# Shaping a minibinder against an AIG2-like domain

A phenylalanine on a short helix marked the site addressed here, on a gamma-glutamylcyclotransferase AIG2-like domain-containing protein from Myxococcia. The starting binder was a helical protein of 86 residues. All structures and effects described come from computational prediction, and real binding may differ.

Target sequence: MKRALDWIALYGSLMRGLGGMNSLGISDRMRYVGPCICAGELFDLGGYPGLRLGEARVVGELYAILDPQVLEILDEFEGFDPERPRESLYLRERTDLIDPPQMRAWVYRYNHVPDARARIGSGDWRAHLHSRSGT

Starting binder: MVPEIFQEAFERHLKFYAYRLAKALGISGAEKLSFEEILELLSKDDAEDLKEIAEEFEKVRNYGESRKVLRRLRRLFRRIFERLEQ

In silico complex, binder last:
């Protein structure tokens, strides 16, 4: 195999049941592996989440990347420009997951310092959405 | 009707750029600006460009169309920020 598997941790609108992955047309380019925990803090940025790397726990979903070109689609959606990282909305970085242990995955982290009052203490976007609207 | 994920993408990008602009202008409360308030921060020409981008956004139905609109939005604000640095 000329490439090793790449993984990505998703913690927002692209998670299963939230519709984003189907709307981007990328469901066949990634494979759901299971739940995961990222190291960081989660913030409600006004109807969508942002992650900042750190020591707390953020609930997510781990995917294997089947088609590496999917990262171009995700970068455009998330607003990551590798040539202009300072102008990017999110940055795509590899990080060590808390769970599964010993797993490194891509993650999109927010490129701005959010209001501390916007922090989601549970670190769980799906649960946060459910508690706000019963969805 | 714009699919929800593309609406989320547009709103995230616009709020990010608007926040950066408001901070550069020294305006408090930047994280809560409405679309109309954002237009009020812009020159007449820039406000018209943003209105056109928003009109194009209302027609978005797929990834390719969303990408084009997001790139237009990014280019507009890049020009605005470059002018502010003069």
């Amino acid at each position: 195999m000329k490439r090793a598997l790449d993984w990505i941790a998703l913690y927002g609108s692209l998670m299963r049941g939230l519709g984003g992955m189907n709307s981007l047309g990328i469901s066949d380019r990634m494979r759901y592996v299971g739940p995961c925990i990222c190291a960081g803090e989660l913030f409600d940025l006004g109807g969508y989440p942002g992650l900042r790397l750190g020591e707390a726990r953020v609930v997510g979903e781990l995917y294997a990347i089947l088609d590496p070109q999917v990262l171009e689609i995700l970068d455009e959606f998330e607003g990551f420009d590798p040539e202009r990282p300072r102008e990017s909305l999110y940055l795509r970085e590899r990080t060590d997951l808390i769970d599964p242990p010993q797993m490194r995955a891509w993650v999109y982290r927010y490129n701005h310092v959010p209001d501390a009052r916007a922090r989601i203490g549970s670190g769980d976007w799906r649960a946060h959405l459910h508690s706000r609207s019963g969805t | 009707m714009v699919p929800e994920i593309f609406q989320e993408a547009f709103e995230r990008h616009l709020k990010f750029y608007a926040y950066r602009l408001a901070k550069a202008l020294g305006i408090s409360g930047a994280e809560k600006l409405s679309f109309e308030e954002i237009l009020e921060l812009l020159s007449k020409d820039d406000a018209e460009d943003l209105k056109e981008i928003a009109e194009e956004f209302e027609k978005v139905r797929n990834y390719g169309e969303s990408r084009k609109v997001l790139r237009r939005l990014r280019r507009l604000f890049r020009r605005i920020f470059e002018r502010l640095e003069q």

That phenylalanine, the target's Phe77, was flanked by Glu76 and Glu78. The binder's first helix ran across it, from the target's Ser23 toward Leu89 and His112, while its fourth helix faced Glu76. Each round was compared with the baseline, the best design up to that point.

## Round 1

With arginine 67 swapped to lysine, the binder was predicted to bind more avidly. Both side chains reached from the fourth helix to lie against the target's Glu76. Lysine kept a positive charge near that acid, but the unchanged contact did not explain the gain. The swap entered the baseline.

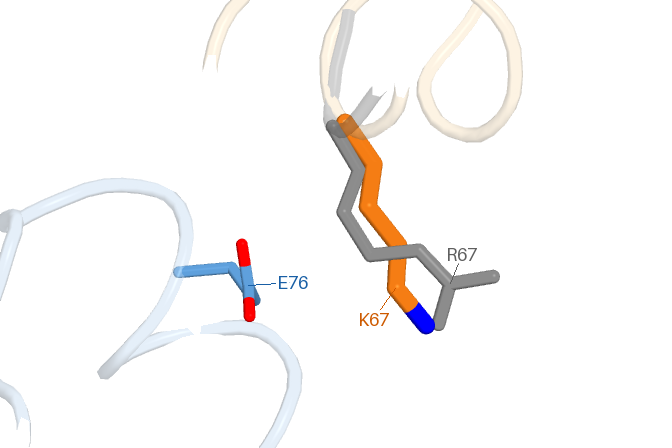
Arginine 67 to lysine beside the target's Glu76, with the old side chain gray, the new one orange and target residues blue. Only one of the repeated predictions is pictured each time, with dashes for its possible hydrogen bonds; the text follows the consensus of the predictions, so the two can differ.

## Round 2

In the variant combining phenylalanine 6 to asparagine, arginine 12 to glutamate and tyrosine 63 to phenylalanine, the predicted hold was far weaker. The complex could not be modelled reliably.

In the baseline, Phe6 had touched the target's Leu24, and Tyr63 its Ile73 and Glu76. Arg12 had lain among the target's Tyr48, Phe77 and Tyr90, forming a salt bridge with Glu78. Reversing that charge was a plausible cause, though the swaps could not be separated. All were discarded.

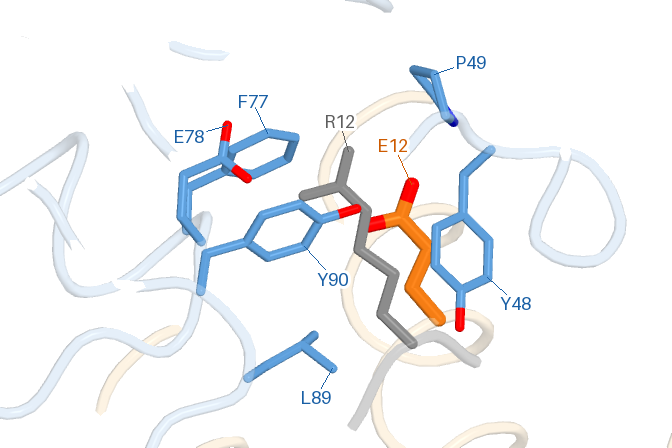
Arginine 12 to glutamate, with the target's Tyr48, Phe77, Glu78 and Tyr90.

## Round 3

After arginine 74 was changed to glutamate, the binder was expected to bind much more loosely. On the fourth helix, Arg74 had formed a salt bridge with the target's Glu76 and a hydrogen bond to its backbone. Glutamate lost both and sat near the target's Glu87, apparently trading attraction for repulsion. Arginine stayed.

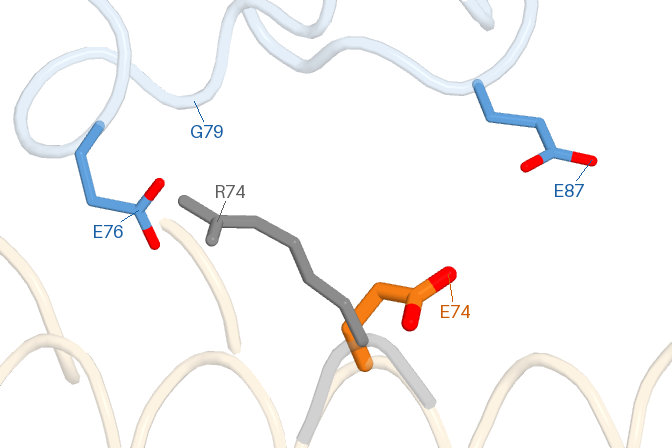
Arginine 74 to glutamate, with the target's Glu76 and Glu87.

## Round 4

With phenylalanine 6 to leucine, phenylalanine 16 to asparagine and glutamate 31 to asparagine installed, the design was predicted to be a markedly inferior binder. Leu6 only grazed the target's Leu24. Phe16 had covered the target's Ser88, Leu89 and His112; asparagine kept Leu89 and hydrogen-bonded to His112 and the Glu87 backbone. Loop position 31 made no lasting contact either way.

Other contacts shifted too. The binder's Arg20 gained a salt bridge to the target's Glu87, but Arg71 and Arg74 lost theirs to Glu76. The new bonds apparently did not repay the losses, and the set was dropped.

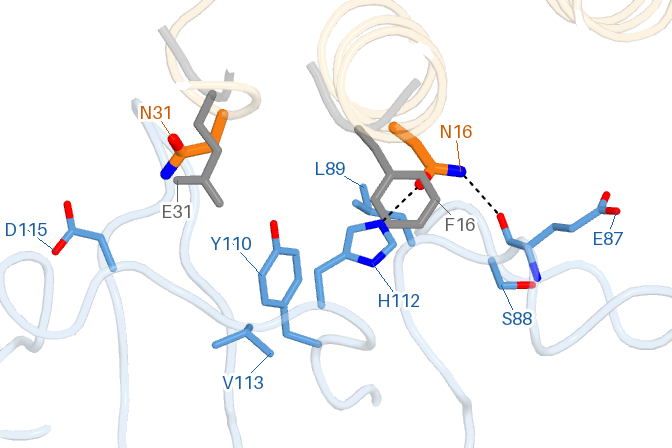
Phenylalanine 16 and glutamate 31 to asparagine, with target residues including Glu87, Leu89 and His112.

## Round 5

The glutamate 8 to threonine variant showed reduced binding in the model. Glu8, on the first helix, had rested against the target's Tyr48 and hydrogen-bonded to Ser13. Threonine kept the ring contact but lost the bond, probably because it was too short. Glutamate was retained.

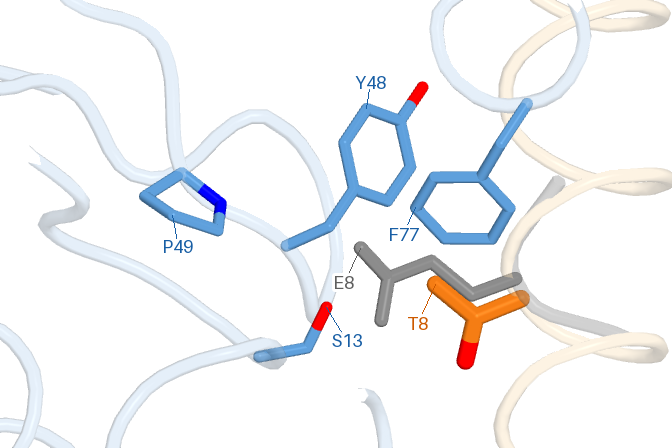
Glutamate 8 to threonine, with the target's Ser13 and Tyr48.

## Round 6

With phenylalanine 6 to histidine, phenylalanine 16 to histidine and arginine 74 to glutamine, the binder was predicted to bind about as before. His6 brushed the target's Ser23 and Leu24. His16 touched the target's Leu89 and hydrogen-bonded to His112 and the Glu87 backbone. Gln74 gave up the bonds to the target's Glu76 and just reached Asp81.

His16 made the same contacts as Asn16 had, so those alone could not account for round 4. The result also suggested that position 74 tolerated a neutral residue better than an acid, although the other swaps might have compensated. The baseline stood.

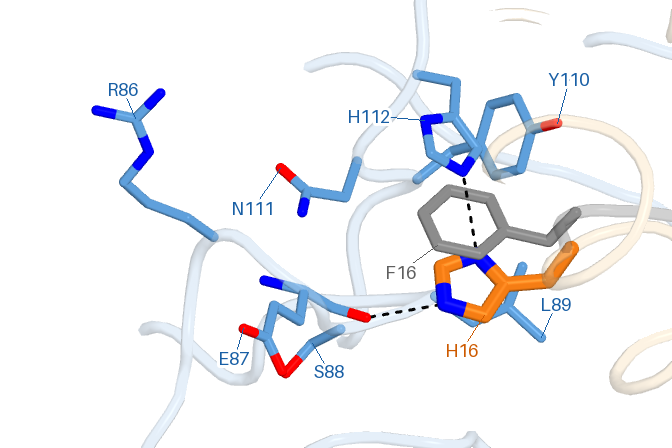
Phenylalanine 16 to histidine, with the target's Glu87, Leu89 and His112.

## Round 7

In the variant carrying lysine 15 to leucine, leucine 70 to valine and arginine 78 to glutamine, the computed hold was much weaker. Lys15 had lightly touched the target's Leu45, Gly46 and Tyr48, whereas leucine skimmed only Tyr48. Val70 lost leucine's faint contact with the target's Glu76.

Gln78 removed a like-charge pairing with the target's Arg84, but also a salt bridge to Glu87. Every swap shortened a side chain and thinned its contacts, so none could be singled out. None was kept.

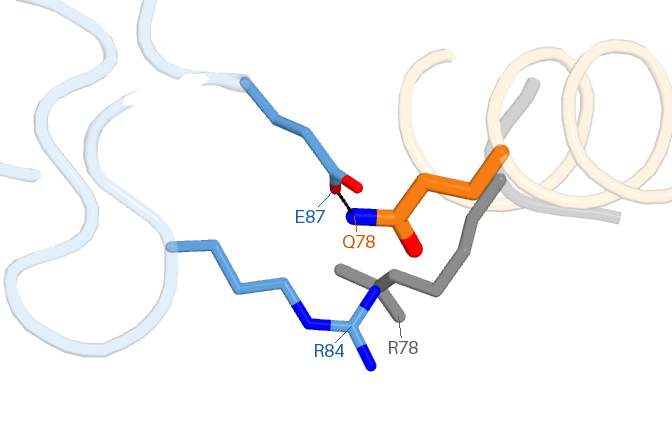
Arginine 78 to glutamine, with the target's Arg84 and Glu87.

## Round 8

After the swaps isoleucine 5 to glutamine, histidine 13 to serine and arginine 74 to lysine, predicted binding was far looser. No dependable binding arrangement emerged. Ile5 had nestled against the target's Gly20, Ser23 and Phe77, His13 against Leu89, and Arg74 against Glu76. Placing a polar amide beside the phenylalanine may have been costly, but its share was unknown. The baseline was unchanged.

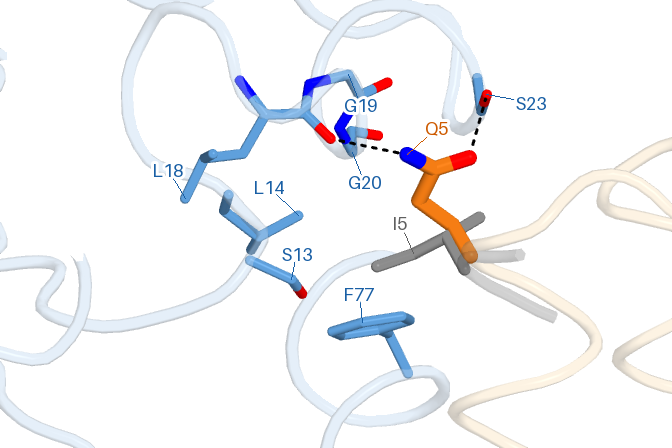
Isoleucine 5 to glutamine, with the target's Gly20, Ser23 and Phe77.

## Round 9

With alanine 9 to glutamate installed, the design was expected to prove a far poorer binder. Both residues touched the target's Phe77 from the first helix, but glutamate brought bulk and negative charge against a nonpolar ring flanked by acids. The binder's Arg78 also lost its salt bridge to the target's Glu87, hinting at a wider disturbance. The swap was rejected.

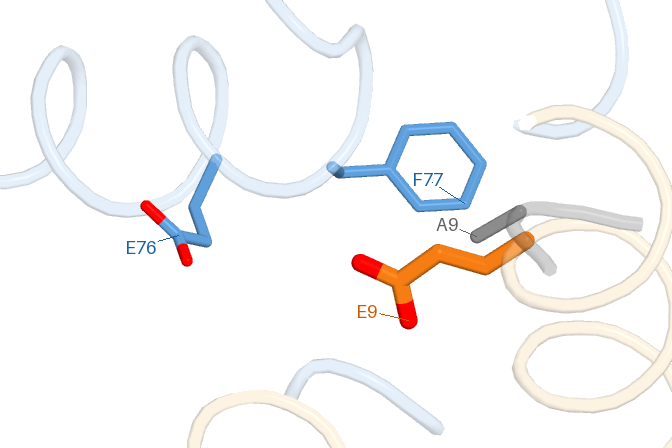
Alanine 9 to glutamate, with the target's Glu76 and Phe77.

## Round 10

The arginine 71 to tyrosine variant showed reduced predicted binding. Arg71, on the fourth helix, had formed a salt bridge with the target's Glu76. The uncharged ring found no stable partner, and the binder's Arg74 lost its own bridge to Glu76. Weaker charge pairing was the likely cause, and Arg71 remained.

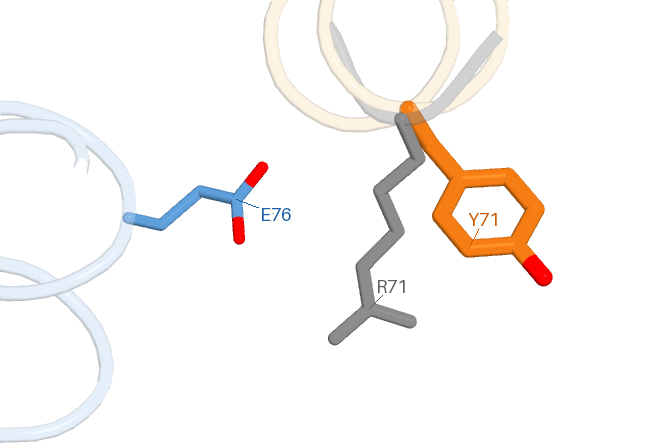
Arginine 71 to tyrosine, with the target's Glu76.

## Round 11

With glutamate 31 changed to serine, the binder was expected to bind much as before. Neither residue in this loop engaged the target consistently, which fitted the neutral result. The swap was not adopted.

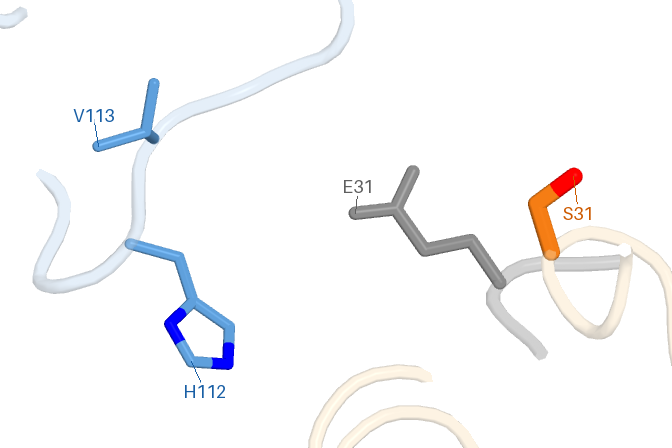
Glutamate 31 to serine, with the target's His112 and Val113.

## Round 12

In the arginine 12 to tyrosine variant, the modelled hold was far weaker. The prediction no longer settled on a trustworthy complex. Although the target's Tyr48, Phe77 and Tyr90 offered aromatic company, a rigid, neutral ring could not replace the salt bridge to Glu78 and may have fitted poorly. Tyrosine was discarded.

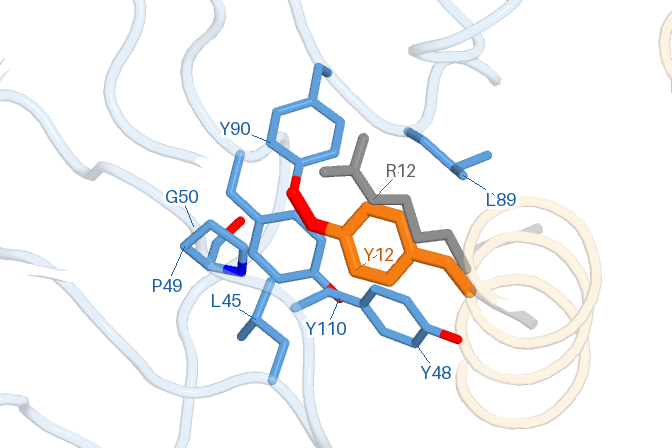
Arginine 12 to tyrosine, with the target's Tyr48, Leu89 and Tyr90.

## Round 13

After arginine 12 was swapped to lysine, the binder was predicted to bind tighter. Lysine preserved the salt bridge to the target's Glu78 and the contacts with Tyr48, Phe77 and Tyr90, and added Leu89. The gain came even though the binder's His13 left the target's Leu89 and Tyr19 left His112.

Taken with the earlier variants, this suggested a pocket suited to a slender, flexible chain with a positive tip. Lys12 joined the baseline.

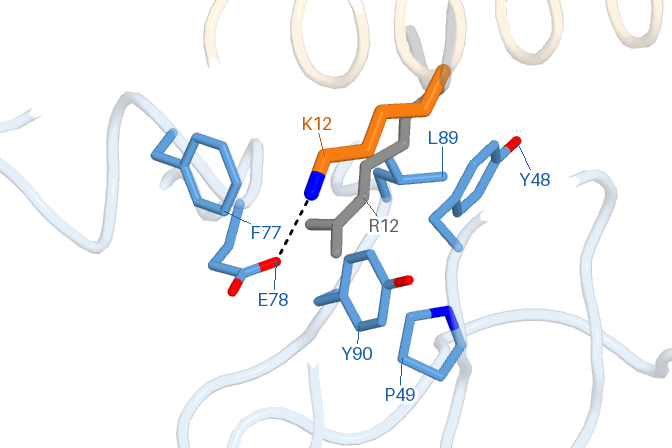
Arginine 12 to lysine, with the target's Tyr48, Phe77, Glu78, Leu89 and Tyr90.

## Round 14

With alanine 9 to glycine, tyrosine 19 to leucine and tyrosine 63 to phenylalanine installed, the design was computed to be a superior binder. Gly9 made only light contact with the target's Phe77. Leu19 grazed the target's Tyr110 and His112, where tyrosine had lacked a regular partner.

Tyr63 had touched the target's Ile73, while Phe63 also reached Leu24 and Phe77. Removing the hydroxyl plausibly suited this nonpolar patch, though no swap could claim the gain alone. Phe63 had also appeared in round 2, showing how a combined result can obscure its parts. All three were carried forward.

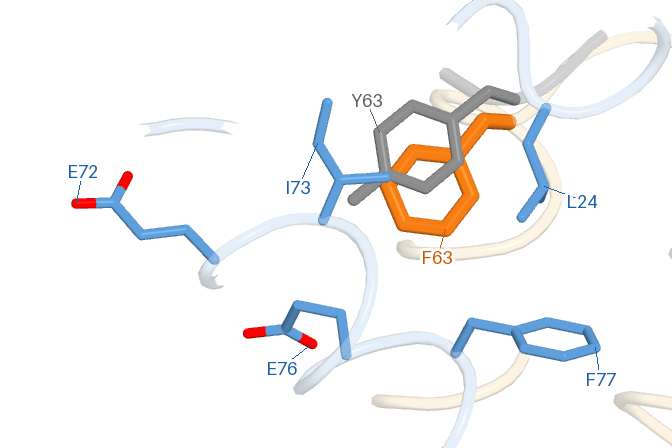
Tyrosine 63 to phenylalanine, with the target's Leu24, Ile73 and Phe77.

## Round 15

The variant with lysine 15 to arginine, tyrosine 17 to lysine and glutamate 56 to glutamine showed improved predicted binding. Lys15 had by now been hydrogen-bonding to the backbone of the target's Leu45. Arginine, with its broader array of donors, engaged Gly46 as well.

Positions 17 and 56, on the first and third helices, had no sustained target contact before or after, though both swaps raised the binder's net charge. Elsewhere, the binder's Phe16 gained the target's Tyr110, and Arg20 gained Glu87. The set entered the baseline with the credit undivided.

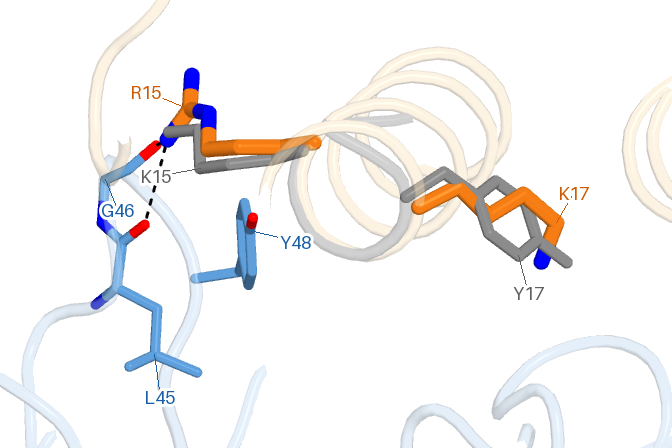
Lysine 15 to arginine and tyrosine 17 to lysine, with the target's Leu45, Gly46 and Tyr48.

## Round 16

With isoleucine 5 to histidine, phenylalanine 6 to tyrosine and arginine 71 to tryptophan, the binder was predicted to bind far less avidly. Its placement on the target became uncertain. Ile5 had filled a hollow formed by the target's Leu14, Gly20, Ser23, Leu24 and Phe77, with Phe6 alongside Leu24. The swaps made both positions more polar and removed the Arg71 salt bridge to the target's Glu76. Any of these could have contributed, and all were dropped.

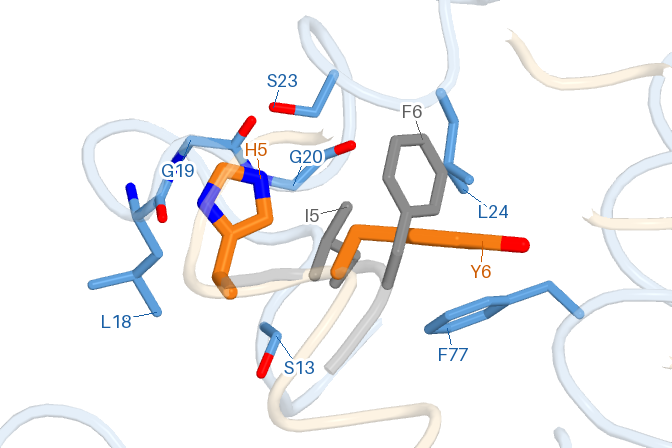
Isoleucine 5 to histidine and phenylalanine 6 to tyrosine, laid onto the earlier design's pose, with the target's Gly20, Ser23, Leu24 and Phe77.

## The resulting design

The round 15 design was the best overall, with a confidently modelled interface and predicted binding far better than the start. It differed from the start by Gly9, Lys12, Arg15, Lys17, Leu19, Gln56, Phe63 and Lys67.

Final binder: MVPEIFQEGFEKHLRFKALRLAKALGISGAEKLSFEEILELLSKDDAEDLKEIAEQFEKVRNFGESKKVLRRLRRLFRRIFERLEQ

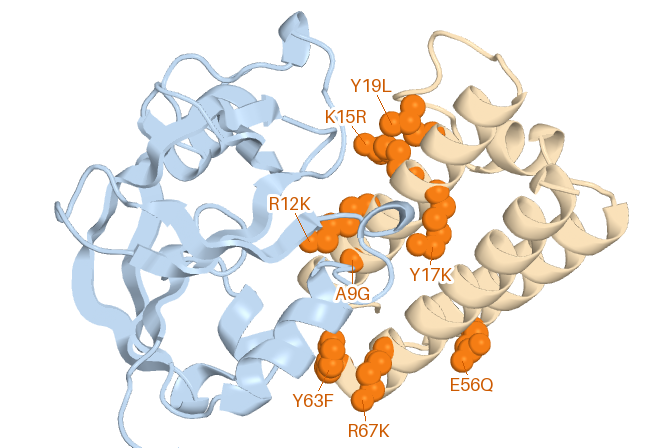
The final complex, with the target pale blue, the binder pale orange and side chains that differ from the start as orange spheres.

## What this target wants

The predictions favored nonpolar cover around the target's Phe77 and Leu24, supplied by the binder's Ile5, Phe6 and Phe63, with a small residue at position 9. At binder position 12 they favored lysine, which lay along the aromatic pocket and paired with the target's Glu78. They also favored positive side chains around the target's Glu76, notably Lys67 and Arg71, with Arg74 perhaps more replaceable.

Toward the edges, the preferred design used Glu8 to hydrogen-bond to the target's Ser13, Arg15 to reach the Leu45 and Gly46 backbone, Phe16 to cover Leu89, and Arg78 to pair with Asp81 and Glu87. Evidence for binder positions 5, 6, 15, 16, 63 and 78 came only from combined swaps and was less certain.

The predictions disfavored glutamate at binder positions 9 and 74, tyrosine at 12 and 71, and threonine at 8. More tentatively, they argued against an acid at 12 and polar replacements for Ile5.